Nanobody variants against a Burkholderiaceae cupin

The surface covered by this nanobody, on a quercetin dioxygenase-like cupin family protein from Burkholderiaceae, comprised a helix, neighbouring strands and their adjoining loops. It mixed nonpolar side chains with charges of both signs. All structures and binding outcomes described here were computational estimates, and none was measured.

Target sequence: MKSHFLDDETITDNAIHIPAIGLDLKVYIEPTATQGRATLIETYDAPGFGPPIHRHENETEVFHVLQGRYLFEVNGERKVVQAGETLTALVGTTHRFVNIDDETSRMLVLISPGFDATCFFSQLRDVMADGIPDPVTLARLGAKWHIEFLGPPLKVEQ

Starting nanobody: EVQLVESGGRLVRTGGSLRLSCAASGFFFGVIWIGWFRQAPGKEREVVAAIYIETDDTWHADFVKGRFTISRDNAKNTVYLQMNSLKPEDTAVYYCAAVKRLPTGEPELYWGQGTQVTVSS

In silico complex, binder last:
Amino acid sequence: MKSHFLDDETITDNAIHIPAIGLDLKVYIEPTATQGRATLIETYDAPGFGPPIHRHENETEVFHVLQGRYLFEVNGERKVVQAGETLTALVGTTHRFVNIDDETSRMLVLISPGFDATCFFSQLRDVMADGIPDPVTLARLGAKWHIEFLGPPLKVEQ
Amino acid sequence: EVQLVESGGRLVRTGGSLRLSCAASGFFFGVIWIGWFRQAPGKEREVVAAIYIETDDTWHADFVKGRFTISRDNAKNTVYLQMNSLKPEDTAVYYCAAVKRLPTGEPELYWGQGTQVTVSS
């Protein structure tokens, strides 16, 4: 029987580094800590970097910016999201973002329902060891995780 | 179903240029990207370049960076590969391929017949 209060033993601070997309992240809450209801991560995004365009078949992501500024593209529409602001990418929405600040930007990402971020991002790191992989390799990883990769990272000059 | 027909492969000299064409026809629903692969004698087929249909964003393999450029003409439903500064190691059969998402979410490749590029010393 789990306590109604989470303690420090159920909160993890796992760091994963993916240089190809300028990403460092920490997994604060694994799905097991929320009975599969949520995952919480923090991302540290290098200037000019962000993930490939993608969508989740099963998860909604809530992005809360802690530091800096991001340009988000959600279903083709672009919006700047800065510290203190929140953006939701509902399940099935296509999105990517890029850090448009000249310093590291940071945000919390709540993922619901729970998603094994530690395993996924570790596998992503491995396929990205030598840079952004070819589209076939990326699509195969995405299929395993019910994530569609639909294009490259967002470029700063549009 | 999507059908792809490559053209433009021929013999060219080292340092030369060549443009390959991939005429796409048929049913495009679910096509995520169209790209070029190549297979040199005795080697595995490898991805050369890709263009994403929804965004027109492109990807190029490191071994062709700066020399090859993929592009698309939507009016003609044609994808091109401009090949510059050709080297003998670029000699291969070049295939156009479309990646389509199955209802299960898994990607499936649809291939053209291939076109031979030969780069002479």

Residues are numbered sequentially along each chain, without an antibody numbering scheme. At the start, the binder's Trp33, Phe37, Val47 and Trp59 gathered around the target's Asp134, Pro135 and Val136, where the helix begins. CDR2 also reached the target's Leu150 and Arg96, while CDR3 met its Ala139 and Glu148. Each variant was made from, and compared with, the best design so far, called the baseline.

1. The first variant had aspartate in place of Ala50 in CDR2 and alanine in place of Gly105 in CDR3. Ala50 had grazed the target's Pro135, and Gly105 its Glu57 and Ala143. The pair was predicted to be highly detrimental to binding and was dropped. No reliable pose emerged, and this variant could not separate the two mutations' effects.

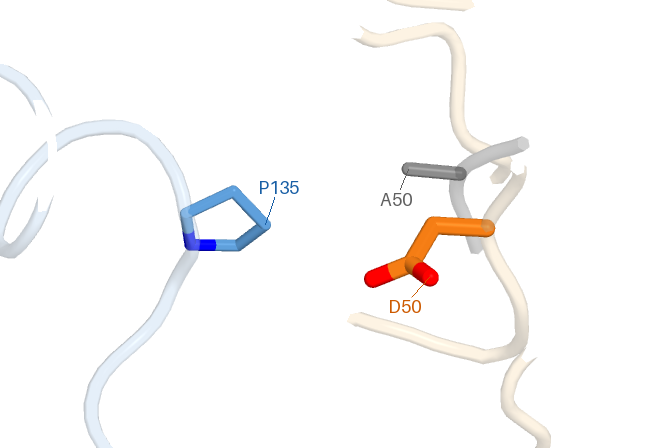
Aspartate in place of Ala50 near the target's Pro135, with the old side chain gray, the new one orange and the target blue. The close-ups each come from a single predicted structure, whose polar contacts are dashed; some don't hold up in repeat predictions, and the text doesn't count them.

2. Serine in place of Pro107 altered a CDR3 residue that had rested on the target's Ala139. Predicted affinity diminished versus the baseline, so proline stayed. The new contacts were uncertain, but a small polar side chain may have offered the helix too little nonpolar surface.

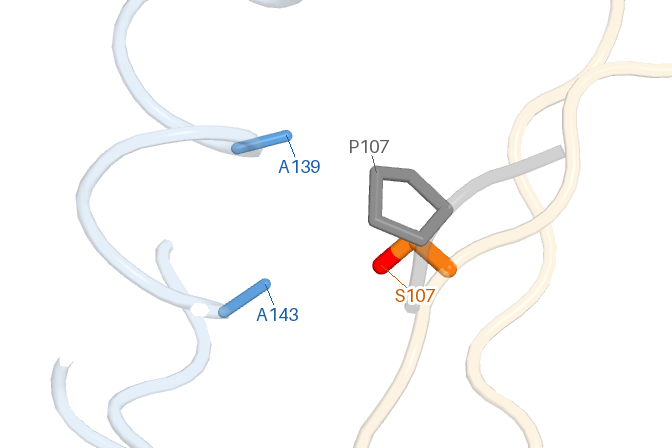
Serine in place of Pro107, with the target's Ala139 and Ala143.

3. Glutamate in place of Ala50 revisited the position at the edge of the target's Pro135. This variant roughly matched the baseline in modelled binding and was not kept. Glu50 found no steady partner, and the binder shifted. Its Glu54, Thr55 and Val99 gained contacts with the target's Leu150, Ile53 and Val136, respectively, while its Trp33 and Phe37 left Val136 and its Val47 left Asp134. The gains and losses may have cancelled.

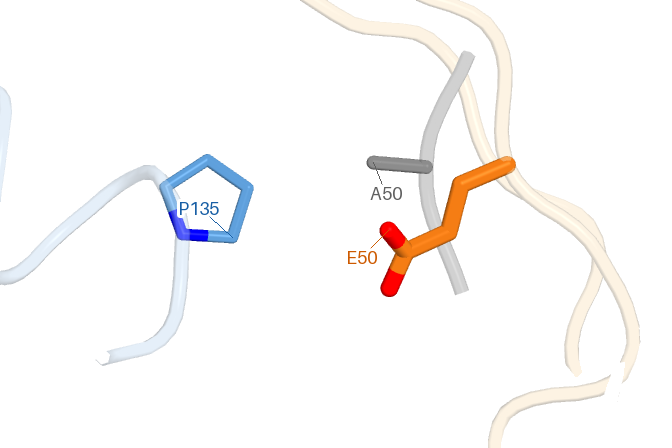
Glutamate in place of Ala50, with the target's Pro135.

4. Tyrosine went in place of both Trp59 in CDR2 and Gly105. Trp59 had covered the target's Pro133, Asp134 and Pro135 and hydrogen-bonded to the Pro133 backbone, whereas Gly105 had made only glancing contact. The pair was predicted to be neutral for binding, and the baseline stood. Tyr59 held Asp134 and Pro135 but lost Pro133, while Tyr105 lay against the target's Glu57 and His146. A smaller aromatic ring may have sufficed at 59, or the new contacts may have offset a loss.

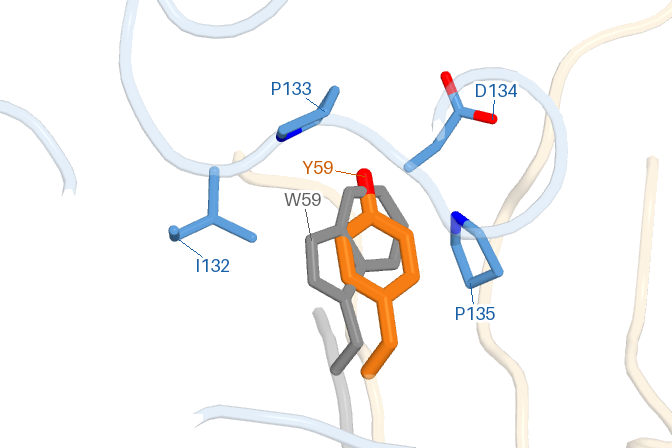
Tyrosine in place of Trp59, with the target's Ile132 through Pro135.

5. Tryptophan in place of Glu54 changed a CDR2 residue that had only brushed the target's Leu150. Computed affinity fell sharply, and glutamate was retained. The complex could not be modelled with confidence. The bulky ring may have been hard to accommodate, or the acid may have been useful near the target's Arg55.

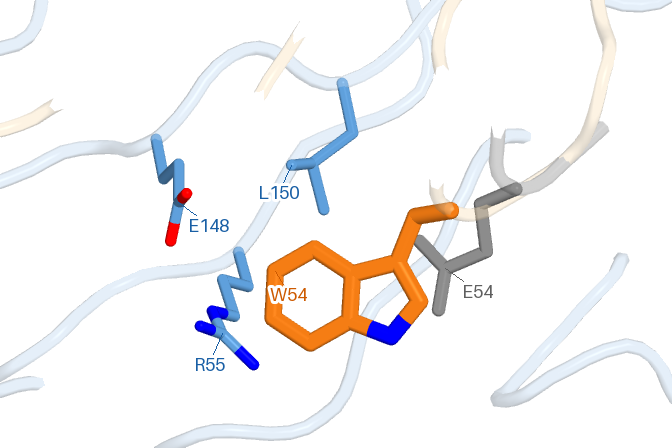
Tryptophan in place of Glu54, with the target's Arg55, Glu148 and Leu150.

6. Isoleucine in place of Tyr52 altered a CDR2 residue spanning the target's Pro135, Leu150, Gly151 and Pro152. The variant greatly underperformed the baseline in predicted binding and was set aside. It gave no dependable structure, but a short, branched side chain probably could not bridge helix and strand as the flat ring had.

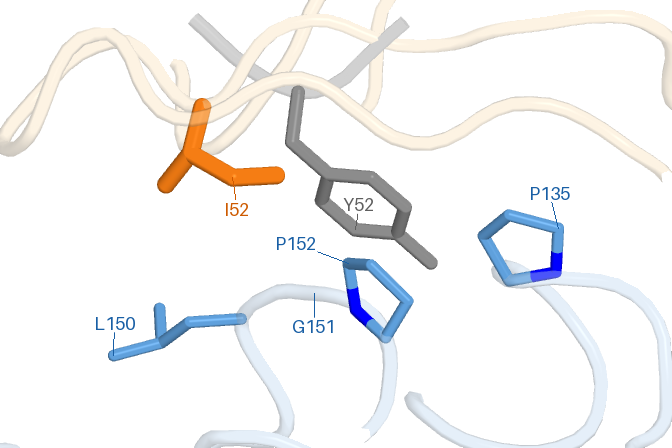
Isoleucine in place of Tyr52, with the target's Pro135 and Leu150 through Pro152.

7. Asparagine in place of Trp59 returned to the ring lying over the target's Pro133 through Pro135. The mutation was predicted to be detrimental to binding and was not adopted. Its pose was unresolved, although the contrast with tyrosine suggested that this proline-rich patch preferred an aromatic face to a small amide.

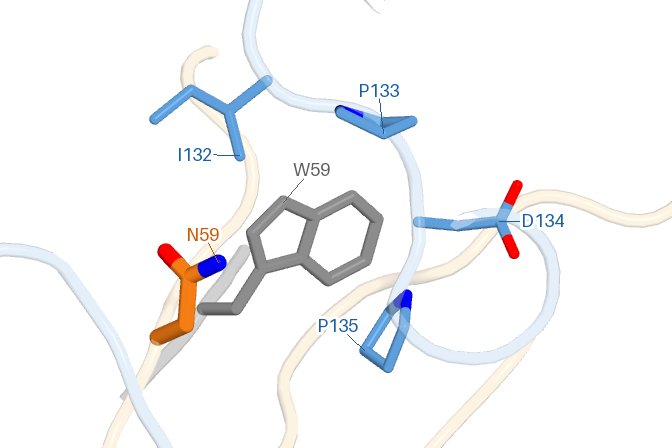
Asparagine in place of Trp59, with the target's Ile132 through Pro135.

8. This variant combined aspartate in place of Thr55 in CDR2 with lysine in place of Arg101 in CDR3. Thr55 had skimmed the target's Ile53, and Arg101 had formed a salt bridge with the target's Glu148 while close to its like-charged Arg55. Expected affinity diminished, leaving the baseline unchanged. With no trustworthy pose and two simultaneous mutations, the cause remained open.

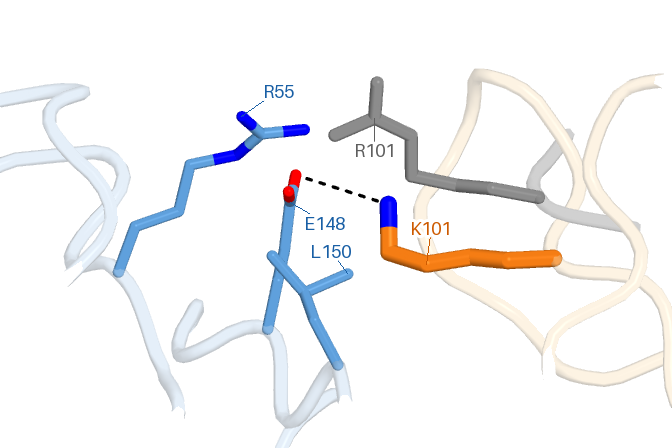
Lysine in place of Arg101, with the target's Arg55, Glu148 and Leu150.

9. Glutamate in place of Asp57 in CDR2 was paired with lysine in place of Arg101. Asp57 had touched the target's Pro152 and formed a salt bridge with its Arg96, while Arg101 had paired with Glu148. The variant far outperformed the baseline in predicted binding and replaced it. The binder's new Glu57 kept both partners and reached the target's Ile53. Lys101 bridged Glu148 and the target's own Glu57, without the close approach to Arg55, which now paired with the binder's Glu54. The binder's Ala50 and Thr55 settled against Pro135 and Ile53, though its Tyr52 lost Pro152. Longer reach and better charge matching plausibly helped, but neither mutation was tested alone.

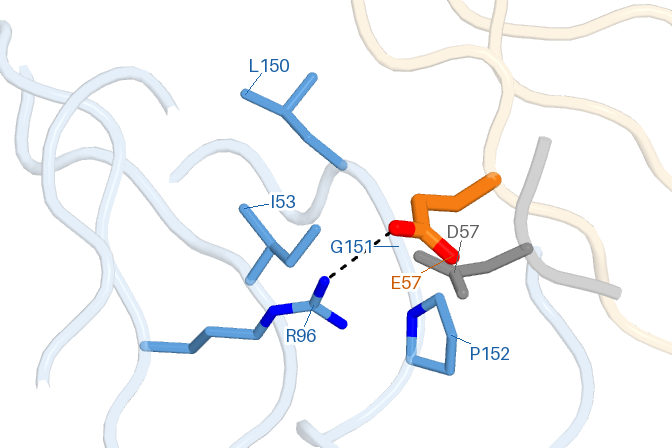
Glutamate in place of Asp57, with the target's Ile53, Arg96 and Pro152.

10. Next came leucine in place of Ile32 in CDR1 and methionine in place of Pro107. Ile32 had scarcely reached the target's Phe149 and Leu150, and Pro107 had lain against its Ala139 and Arg140. The pair was predicted to be beneficial for binding, and both were carried forward. Leu32 contacted the target's Glu148, and Met107 kept the helix contacts. The binder's Val47 and Tyr52 gained the target's Val136 and Phe149, and its Glu54 hydrogen-bonded to the target's Thr94. More adaptable nonpolar side chains may have improved the fit, with each one's share unknown.

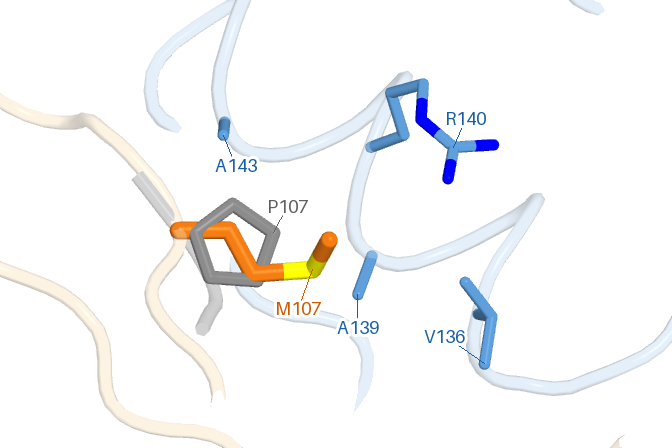
Methionine in place of Pro107, with the target's Val136, Ala139, Arg140 and Ala143.

11. Proline in place of Leu32 accompanied aspartate in place of Tyr52. Leu32 had leaned on the target's Glu148, and Tyr52 on its Phe149 through Gly151. Predicted affinity dropped steeply, and neither mutation was kept. No convincing pose was found. Loss of the ring was a plausible cause, given variant 6, but proline might also have distorted CDR1.

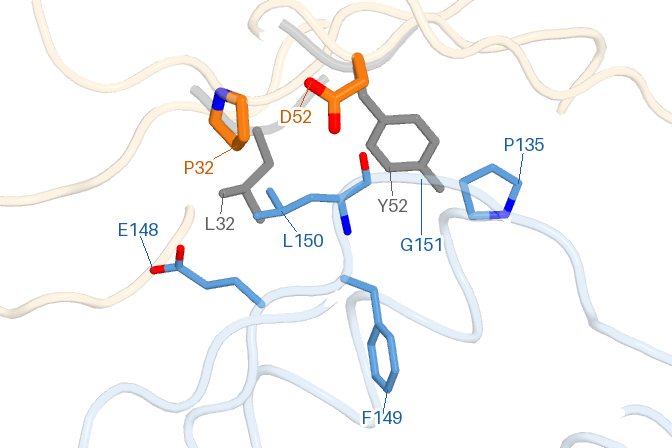
Aspartate in place of Tyr52 and proline in place of Leu32, laid onto the baseline pose, with the target's Pro135 and Glu148 through Gly151.

12. Phenylalanine in place of Trp33 changed the CDR1 ring that sat on the target's Pro135 and Val136. This variant outperformed the baseline in modelled binding and became the new baseline. Phe33 kept both contacts, while the binder's Val47 lost Val136. The contacts did not explain the gain, though the smaller ring may have fitted more comfortably.

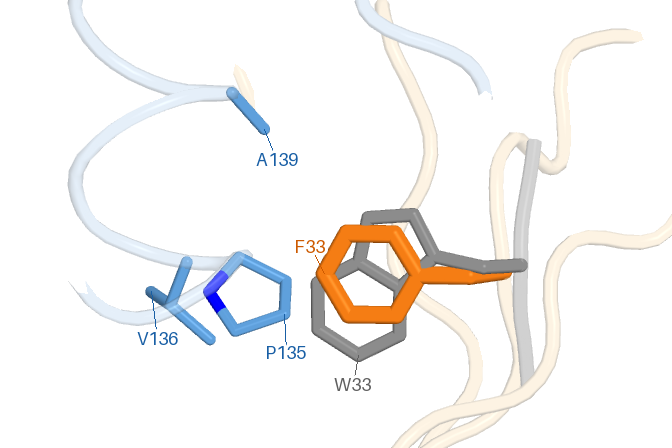
Phenylalanine in place of Trp33, with the target's Pro135, Val136 and Ala139.

13. Methionine in place of Tyr52 came with valine in place of Thr55. Tyr52 had spanned the target's Pro135 and Phe149 through Gly151, while Thr55 had touched its Ile53 and Leu150 and hydrogen-bonded to the Leu150 backbone. The pair was predicted to be strongly detrimental to binding and was discarded. In a shifted pose, Met52 reached only Leu150 and Gly151, Val55 reached only Ile53, and the binder's Leu32, Ala50 and Glu57 each lost a contact. The missing ring, the missing threonine hydroxyl or both could have been responsible.

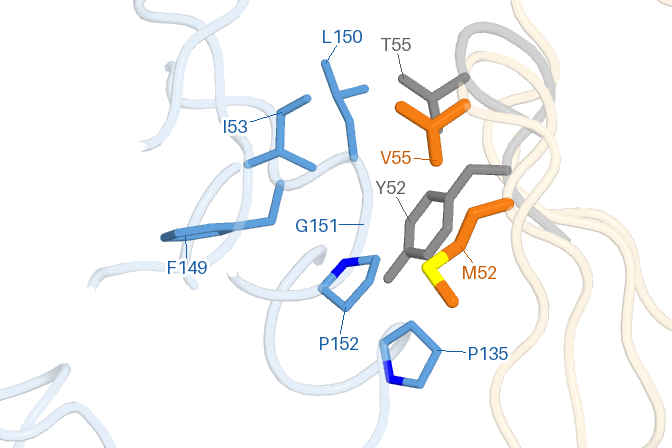
Methionine in place of Tyr52 and valine in place of Thr55, with the target's Ile53, Pro135 and Phe149 through Pro152.

14. Tyrosine in place of Trp59 was combined with serine in place of Lys101. Trp59 had covered the target's Asp134 and Pro135, while Lys101 had touched the target's Glu148 and formed a salt bridge with its Glu57. Computed affinity was about retained, and the baseline stayed. Tyr59 preserved both contacts, whereas Ser101 hardly reached the target. New contacts from the binder's Val47 and Met107 to the target's Val136 may have made up for the lost salt bridge.

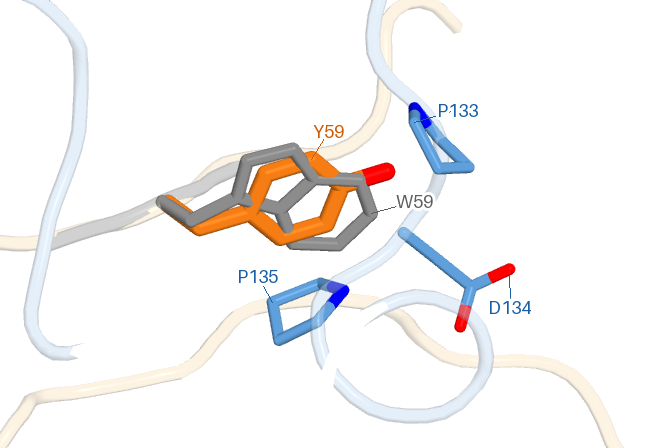
Tyrosine in place of Trp59, with the target's Pro133, Asp134 and Pro135.

15. This variant carried tryptophan in place of Leu32 and alanine in place of Gly105. Leu32 had rested on the target's Glu148, and Gly105 had grazed its Ala143, Lys144 and His146. The variant roughly matched the baseline in predicted binding and was not adopted. Ala105 remained peripheral. Trp32 kept Glu148, hydrogen-bonded to the target's Phe149 backbone and, along with the binder's Phe33, gained Ala139. However, the binder's Glu54 lost its bond to Thr94 and its Thr55 lost packing against Ile53 and Leu150, suggesting an even trade.

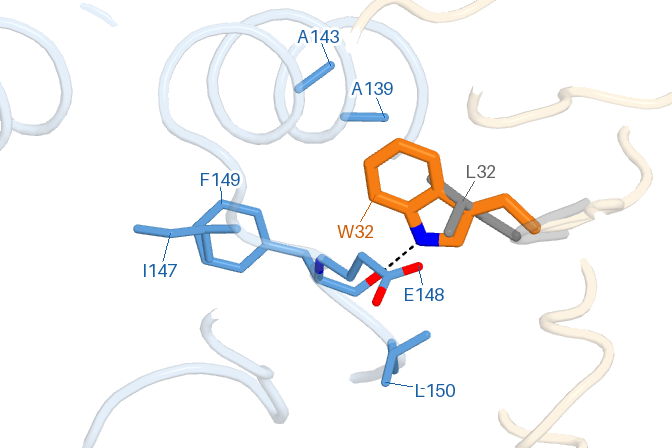
Tryptophan in place of Leu32, with the target's Ala139, Glu148 and Phe149.

16. Serine in place of Gly105 added a side chain at the fringe of the target's Ala143, Lys144 and His146. The mutation was predicted to be neutral for binding, so glycine stayed. Ser105 hydrogen-bonded to His146, but such a bond at the rim may have done little more than replace one to water.

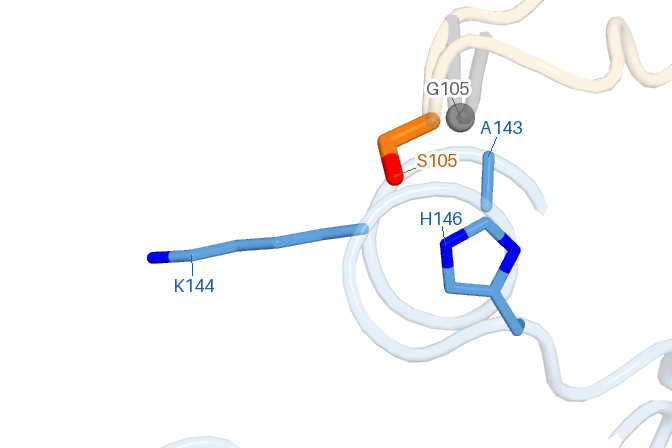
Serine in place of Gly105, with the target's Ala143, Lys144 and His146.

Variant 12 was the best overall, with a confidently modelled interface and predicted binding far better than that of the start. It differed from the starting nanobody by carrying Leu32, Phe33, Glu57, Lys101 and Met107.

Final sequence: EVQLVESGGRLVRTGGSLRLSCAASGFFFGVLFIGWFRQAPGKEREVVAAIYIETDETWHADFVKGRFTISRDNAKNTVYLQMNSLKPEDTAVYYCAAVKKLPTGEMELYWGQGTQVTVSS

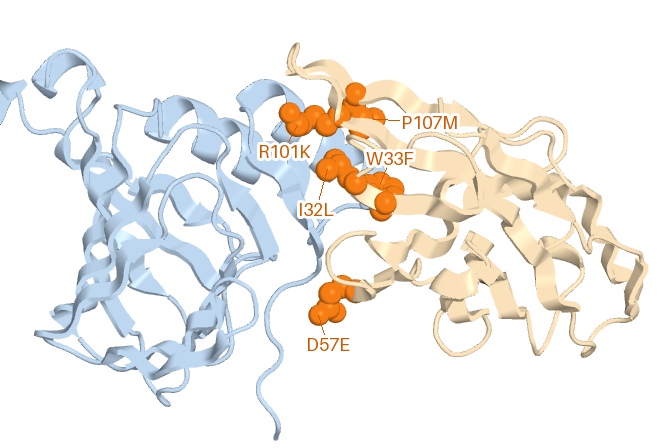
The whole final complex, with the target pale blue, the binder pale orange and the side chains that differ from the start as orange spheres.

Against this target, the predictions favored an aromatic core on the binder: tyrosine at 52 between the target's Pro135 and its Phe149 through Gly151, phenylalanine over tryptophan at 33, and tryptophan or tyrosine at 59. Nonpolar side chains at binder positions 32, 37, 47 and 107 extended that packing. Around the core, the favored design matched the binder's Glu54 and Glu57 to the target's Arg55 and Arg96, and the binder's Thr55 to the target's Leu150 backbone. Lysine at 101 faced the target's acids but appeared replaceable, and position 105 accepted several side chains without evident gain.

The predictions argued against giving up the ring at binder position 52, placing tryptophan at 54, or using small polar residues at 59 or 107. Aspartate at 50, proline at 32 and replacements for Thr55 also warranted caution, although each was seen only alongside another mutation.